# Mutating a nanobody against methylphosphotriester-DNA-protein-cysteine S-methyltransferase

The target is an Actinomycetes methylphosphotriester-DNA-protein-cysteine S-methyltransferase, or possibly one domain of it: MNRDDLVRLRRARDRMDREYAEPLDIDALARTALMSPGHFQRSFRAAYGETPYAYLMTRRIERAKALLRRGDLTVTEVCLAVGCTSLGSFSSRFTELVGETPSAYRARPHESGAAIPACVAKRLTRPSRHRIRTAEPDEAP

The starting binder is a nanobody (VHH): QLQLVESGGGLVQAGGSMRLSCAASRNVEKYVVGWHRQAPGKQRELVAKILKSLPQYADSVKGRFTISRDNTKNTVYLQMNSLKVEDTAVYYCAAFDPVTGEYYWGQGTQVTVSS

Predicted starting complex, target first:
């Protein structure tokens, strides 16, 4: 595989990283890589060791873990938010990659911002109105 | 930056109906969009939210309130039926971007239910 093909594949991979919640569109990704759909899929697998679909699902599951840890979305909402259309398929893939069901993962305690360092706590308690970020809805702009 | 503008609040008699609108400055199909309310002296609480076509409701409003969306108008609605005095509050529209983790809030609209 030549250097130009690796650069083109990287562009398609970067698009997948940004747009992991969108439906997988092999034709659009191949166009981004300036390749035919068949050449794109073979080249992607040769370069990265997995199919575009498998790569996308891994990105989705990684983001699903983060959303479940927040606790403000249900398992079904997380499934939809990461771009999955089947709760059963989502749950099976999550369990395969994470080692437990999405429901079990959501339900158990996770380390969150409970032990926030003093320097981080100052930034959270002294924001400007334009830079206030919060997970709690009671801090309206 | 996403902007949210609520409308449709006002005074209504108990047992009546009212529809709130939340107009977004751009497409919000990928956001969790919802309504929260704050009664005097109480904490703000979630009333209803919707992600794509999946709605969720607080127990206190199930069967009386319906959340819906019109993506062609970038607008989310809260239809409130069988209103009770206890529903009196300022109602806020909120949007959560699950990709970035950012929240956006409207300024709120007053709903007053008289007996």
């Amino acid at each position: 595989m030549n250097r130009d093909d690796l650069v083109r594949l990287r562009r398609a991979r970067d698009r997948m990283d940004r747009e992991y919640a969108e439906p997988l569109d092999i034709d659009a990704l191949a166009r981004t890589a300036l390749m035919s759909p068949g050449h794109f899929q073979r080249s992607f697998r040769a370069a990265y060791g997995e199919t575009p679909y498998a790569y996308l699902m891994t990105r989705r599951i990684e983001r699903a873990k983060a959303l479940l840890r927040r606790g403000d979305l249900t398992v079904t909402e997380v499934c939809l938010a990461v771009g999955c259309t089947s709760l059963g398929s989502f749950s099976s893939r999550f369990t395969e990659l994470v080692g437990e069901t999405p429901s079990a993962y959501r339900a158990r305690p996770h380390e969150s911002g409970a032990a926030i360092p003093a320097c981080v706590a100052k930034r959270l308690t002294r924001p400007s109105r334009h830079r206030i970020r919060t997970a709690e809805p009671d801090e309206a702009p | 930056q996403l902007q949210l503008v609520e409308s449709g609040g006002g005074l209504v008699q108990a047992g009546g109906s009212m529809r709130l609108s939340c107009a977004a400055s751009r497409n919000v199909e990928k956001y969790v969009v919802g309504w929260h309310r704050q009664a005097p002296g109480k904490q703000r609480e979630l009333v209803a939210k919707i992600l794509k076509s999946l709605p969720q409701y607080a127990d206190s409003v199930k069967g009386r309130f319906t959340i819906s969306r019109d993506n062609t108008k970038n607008t989310v609605y809260l239809q409130m039926n069988s209103l009770k005095v206890e529903d009196t509050a300022v109602y806020y529209c909120a949007a959560f971007d699950p990709v970035t983790g950012e929240y956006y809030w409207g300024q709120g609209t007053q709903v007053t239910v008289s007996s």

Residues are numbered sequentially along each chain, without an antibody numbering scheme. Nothing here is measured at the bench: structures and binding effects alike are computed predictions.

The site is largely helical. On the target, Arg63, Leu67 and Arg70 lie along one helical stretch, a loop carries Asp72 and Leu73, and the next helix presents Thr76, Glu77, Leu80 and Ala81. Another loop adds Tyr20, Ala21 and Glu22.

In the starting nanobody, CDR1 pairs Lys30 with target Glu22 and rests Val32 on Leu73. CDR2 gathers Lys49, Leu51, Leu54 and Gln56 around target Glu77. From CDR3, Phe96 and Pro98 cover target Leu67, the backbones of Pro98 and Val99 hydrogen-bond to target Arg63, and Tyr103 hydrogen-bonds to target Asp72. All mutations are in the nanobody.

## Step 1: Val99→Ile

With Val99→Ile in CDR3, computed binding goes up sharply. Valine offers only its backbone hydrogen bond to target Arg63. Isoleucine keeps that bond and, with one more carbon, also reaches target Tyr20 and Ala21. The pose shifts and binder Tyr103 loses its hydrogen bond to target Asp72, but the added nonpolar contact appears to outweigh this. Ile99 is carried forward in the running best.

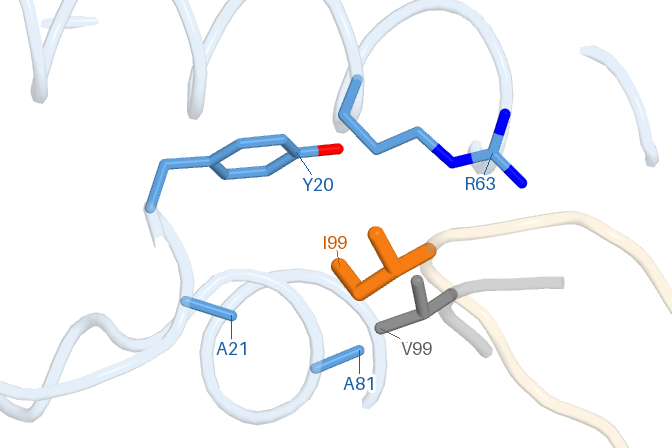
Val99→Ile, with the old side chain in gray, the new one in orange, and target Tyr20, Ala21, Arg63 and Ala81 in blue. Only one of the repeated predictions is pictured each time, with dashes for its possible hydrogen bonds; the discussion ignores those that don't recur across predictions.

## Step 2: Phe96→Tyr

Phe96→Tyr in CDR3 greatly reduces predicted binding. The phenylalanine ring lies against target Leu67 and Arg70, whereas the tyrosine variant cannot be placed reliably on the target. The only addition is a hydroxyl, which may lack either room or a hydrogen-bonding partner here. The running best keeps Phe96.

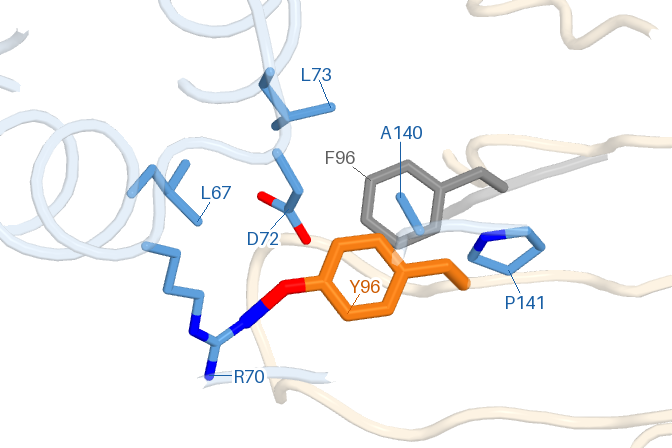
Phe96→Tyr, shown with target residues including Leu67, Arg70, Asp72 and Leu73.

## Step 3: Gly101→Glu

After Gly101→Glu, also in CDR3, predicted binding is improved. Glycine only grazes target Arg63. Glutamate lies along that arginine and forms salt bridges with both it and target Arg70, and as the pose adjusts, binder Ile99 comes to rest on Arg63 too. A carboxylate complements these neighboring positive charges, which probably accounts for the gain. The running best now carries Ile99 and Glu101.

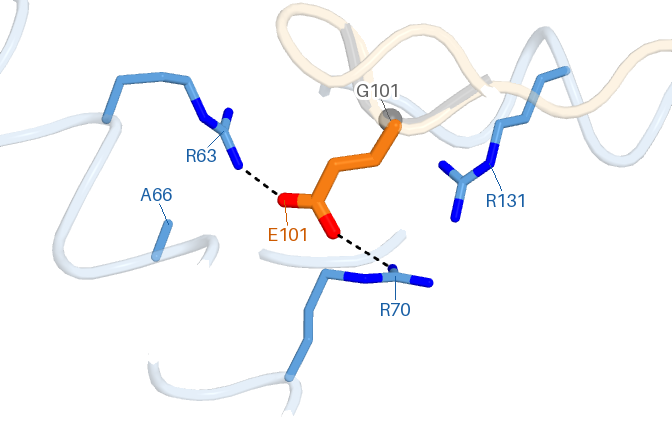
Gly101→Glu, with the old binder overlaid on the new pose beside target Arg63, Ala66, Arg70 and Arg131.

## Step 4: Leu51→Phe

Leu51→Phe in CDR2 sends computed binding down steeply. Both side chains touch target Glu77, Leu80 and Ala81, so the difference shows up elsewhere. The pose moves, binder Leu54 comes off target Glu77 and Leu80, and binder Phe96 comes off target Leu67. The larger, stiffer ring seems to keep its own contacts at the expense of others. Leu51 stays.

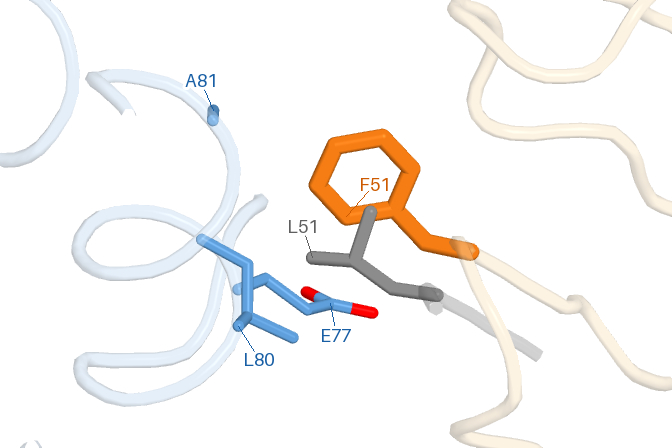
Leu51→Phe beside target Glu77, Leu80 and Ala81.

## Step 5: Lys49→Asn

With Lys49→Asn in CDR2, predicted binding is much reduced. Lysine does two jobs, donating a hydrogen bond to the backbone of target Asp72 and forming a salt bridge with target Glu77. Asparagine is neutral and probably too short to span those partners, and the variant has no dependable binding mode. The running best retains lysine.

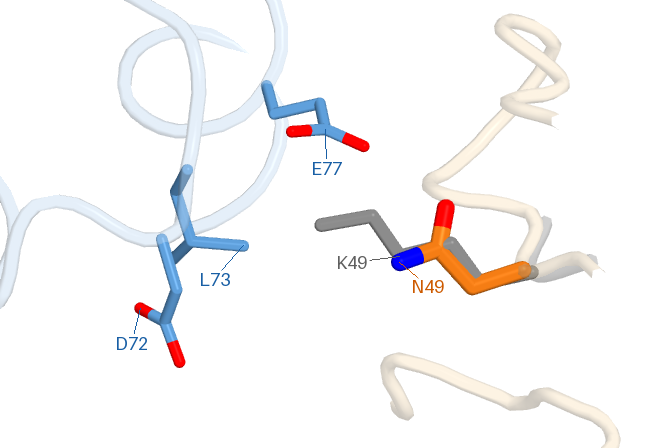
Lys49→Asn, with the variant superposed on the earlier pose near target Asp72, Leu73 and Glu77.

## Step 6: Leu51→Gly

Leu51→Gly brings a large drop in computed binding. It removes the side chain that covers target Glu77, Leu80 and Ala81, and no convincing complex emerges. Lost hydrophobic packing is the likely cause, perhaps compounded by a more flexible CDR2. Together with the phenylalanine result, this suggests a narrow range of acceptable sizes, and leucine remains.

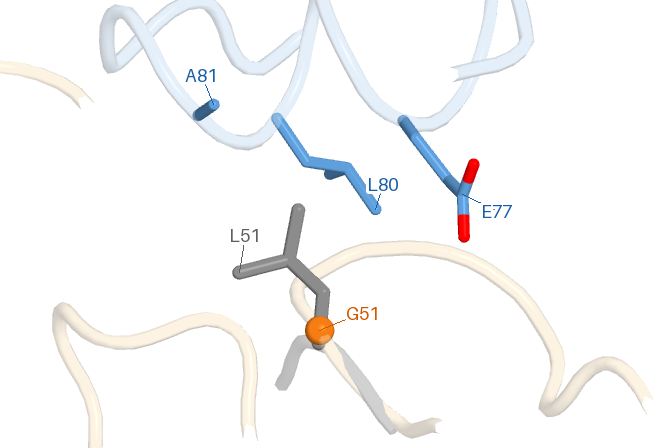
Leu51→Gly, with the variant set on the earlier pose against target Glu77, Leu80 and Ala81.

## Step 7: Glu102→Tyr

Glu102→Tyr in CDR3 leaves predicted binding essentially unchanged. The glutamate just brushes target Arg131, and the tyrosine, in a shifted pose, finds no consistent partner. Although it adjoins binder Glu101, this acid seems to contribute little, a reminder that the value of a charge depends on where it sits. The mutation is not adopted.

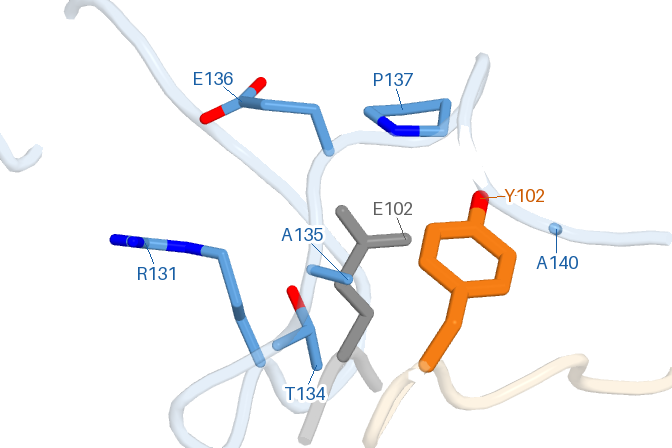
Glu102→Tyr, with target residues including Arg131, Thr134, Glu136 and Pro137.

## Step 8: Glu101→Leu

On making Glu101→Leu, computed binding goes down a long way. The salt bridges to target Arg63 and Arg70 disappear, and leucine settles against target Ile116 as the pose changes. Binder Ile99 also loses its packing against target Ala21 and Arg63, while binder Tyr103 regains its hydrogen bond to target Asp72. The new contacts apparently cannot replace the charge pairing and the packing that accompanies it. Glu101 is kept.

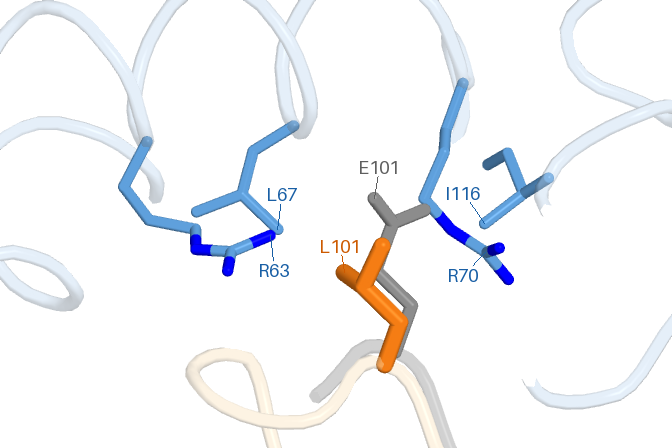
Glu101→Leu, with the old binder overlaid on the new pose and target Arg63, Leu67, Arg70 and Ile116 drawn.

## Step 9: Glu101→Ala

Glu101→Ala strongly reduces predicted binding. A methyl group cannot pair with target Arg63 and Arg70, and the variant's position on the target is uncertain. Lost charge may not be the whole explanation, since the earlier design holds a pose with glycine here. Glycine might allow a loop conformation that alanine disfavors, but the contacts do not settle this. The running best stands.

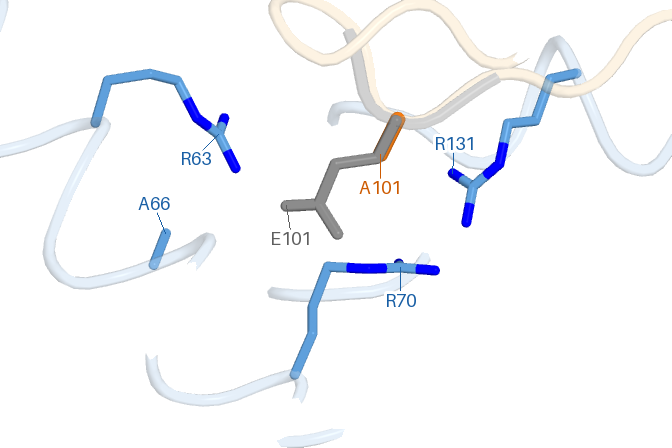
Glu101→Ala, with the variant placed on the earlier pose by target Arg63, Ala66, Arg70 and Arg131.

## Step 10: Tyr103→Asn

With Tyr103→Asn in CDR3, predicted binding stays about the same. In the running best, tyrosine only skims target Arg70 and Asp72, and asparagine makes similarly faint contact with target Ser128. The pose shifts and binder Lys52 leaves target Leu80 at no clear cost, so both the ring and that lysine contact look peripheral. Tyr103 is left in place.

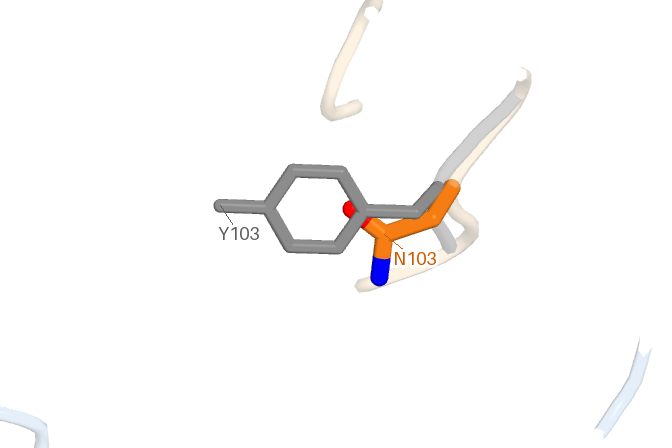
Tyr103→Asn, with the old binder overlaid on the new pose and no target residue near enough to draw.

## Step 11: Phe96→Val

Phe96→Val takes computed binding far down. Where the ring rests on target Leu67 and Arg70, valine makes no lasting contact, and the nanobody adopts a different pose. Hydrophobicity alone seems insufficient, as a short, branched side chain probably lacks the reach and flat face of the ring. Tyrosine has both but adds a polar tip, so the requirement looks quite specific. Phe96 is retained.

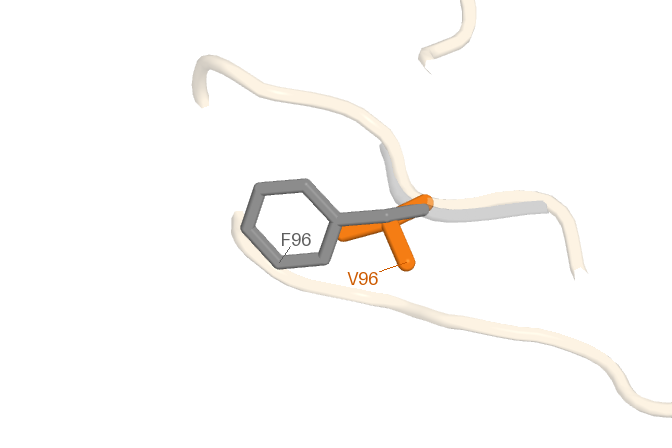
Phe96→Val, with the old binder superposed on the new pose and no target residue within drawing range.

## Step 12: Lys49→Tyr

After Lys49→Tyr, predicted binding is severely reduced. The variant yields no trustworthy pose in which to look for substitutes for lysine's bonds to target Asp72 and Glu77. Tyrosine is longer than asparagine and can donate a hydrogen bond, yet it too fares poorly. Both lack a positive charge on a flexible arm, which is probably what this acidic spot favors. Lys49 stays.

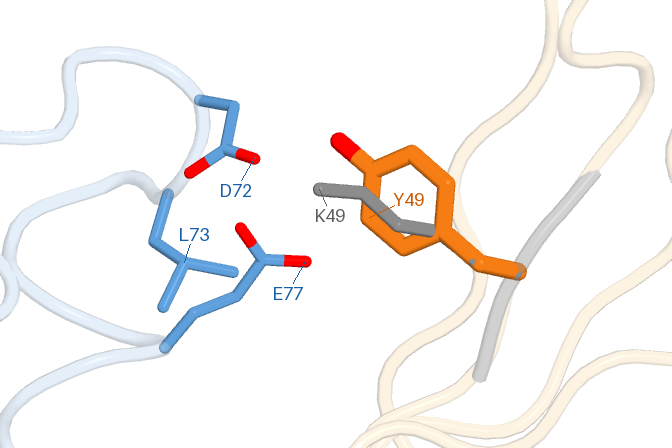
Lys49→Tyr, with the variant laid over the earlier pose beside target Asp72, Leu73 and Glu77.

## Step 13: Leu54→Val

With Leu54→Val in CDR2, computed binding goes down, though less than for the mutations at position 51. Leucine spans target Thr76, Glu77 and Leu80, while valine reaches only Leu80. The pose also shifts, separating binder Phe96 from target Leu67. Leucine's extra length likely helps seat the nanobody on this helix, and the running best keeps it.

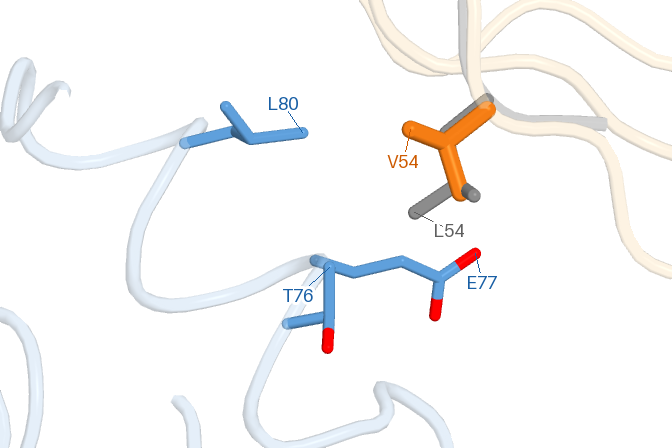
Leu54→Val next to target Thr76, Glu77 and Leu80.

## Step 14: Glu101→Asp

Glu101→Asp leaves predicted binding roughly level. The shorter acid keeps the salt bridge to target Arg63, but no longer lies along that residue or pairs with target Arg70. In the shifted pose, binder Ile99 also loses its backbone hydrogen bond and packing with Arg63. The contacts do not explain why these losses cost so little. Set beside leucine and alanine, however, the result suggests that a negative charge near target Arg63 is this position's main contribution. Glutamate remains in the running best.

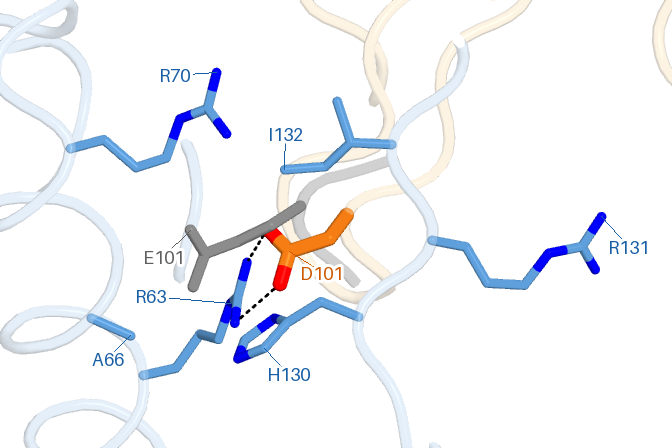
Glu101→Asp among target residues including Arg63, Ala66, Arg70 and Arg131.

## Step 15: Leu51→Asn

Leu51→Asn lowers computed binding by a wide margin. Leucine's packing on target Glu77, Leu80 and Ala81 gives way to a poorly defined complex. Asparagine has a broadly similar branched shape, but its amide would be costly to bury against a mostly nonpolar patch. The position thus appears to need hydrophobic character as well as a suitable size, and Leu51 is kept.

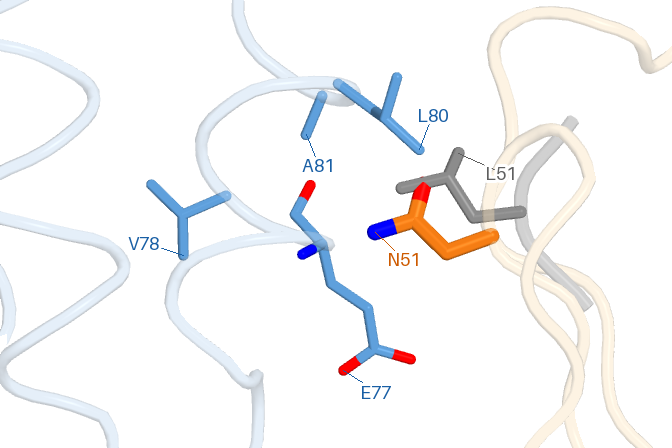
Leu51→Asn, with the variant superposed on the earlier pose near target Glu77, Val78, Leu80 and Ala81.

## Step 16: Arg26→Ile

For Arg26→Ile in CDR1, predicted binding is effectively unchanged. The pose shifts, but neither side chain engages the target consistently, which probably explains why such a large chemical change matters so little. The mutation is not carried forward.

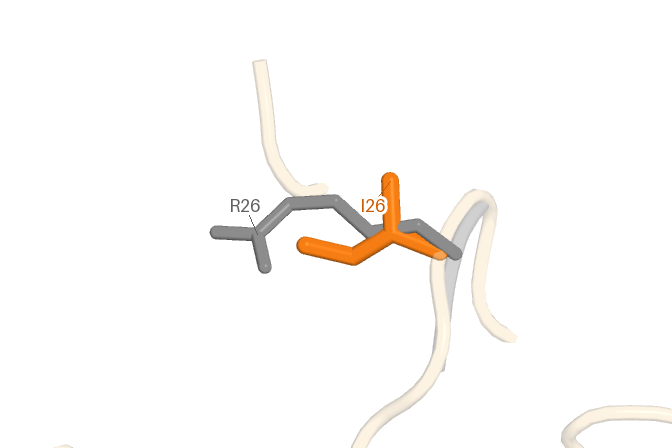
Arg26→Ile, with the old binder overlaid on the new pose and no target residue close enough to show.

## The final design and what the target wants

The best design overall is the one from step 3, carrying Val99→Ile and Gly101→Glu: QLQLVESGGGLVQAGGSMRLSCAASRNVEKYVVGWHRQAPGKQRELVAKILKSLPQYADSVKGRFTISRDNTKNTVYLQMNSLKVEDTAVYYCAAFDPITEEYYWGQGTQVTVSS

Its predicted binding is greatly improved over the start, and its interface is modelled with confidence.

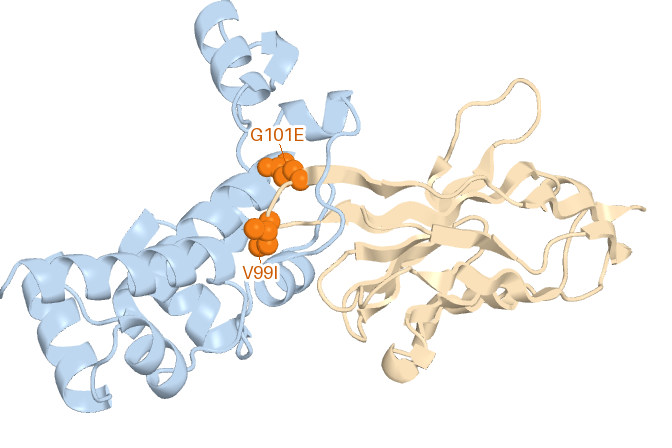
The whole final complex, with the target in pale blue, the binder in pale orange, and the side chains that differ from the start as orange spheres.

The predictions favor an interface carried by CDR2 and CDR3. In CDR2, they favor a long, positive side chain at position 49, where lysine joins target Glu77 and the Asp72 backbone. Medium-sized aliphatic side chains suit positions 51 and 54, with leucine the best tried at both for covering the target helix around Glu77 and Leu80.

In CDR3, they favor phenylalanine at 96 against target Leu67 and Arg70, isoleucine at 99 to reach target Tyr20 and Ala21, and an acid at 101 facing target Arg63, with glutamate and aspartate about equal. Binder Lys30, Gln56 and Pro98 also touch the target, but their importance is untested. Binder positions 26, 102 and 103 each tolerate the one substitution tried.

The predictions argue against removing the binder's charge at 49 or 101, making 51 bulky, tiny or polar, shortening 54, and either hydroxylating the ring at 96 or trading it for a small side chain. Both computed gains come from extending a small residue toward nearby target groups of complementary chemistry while leaving the existing anchors in place.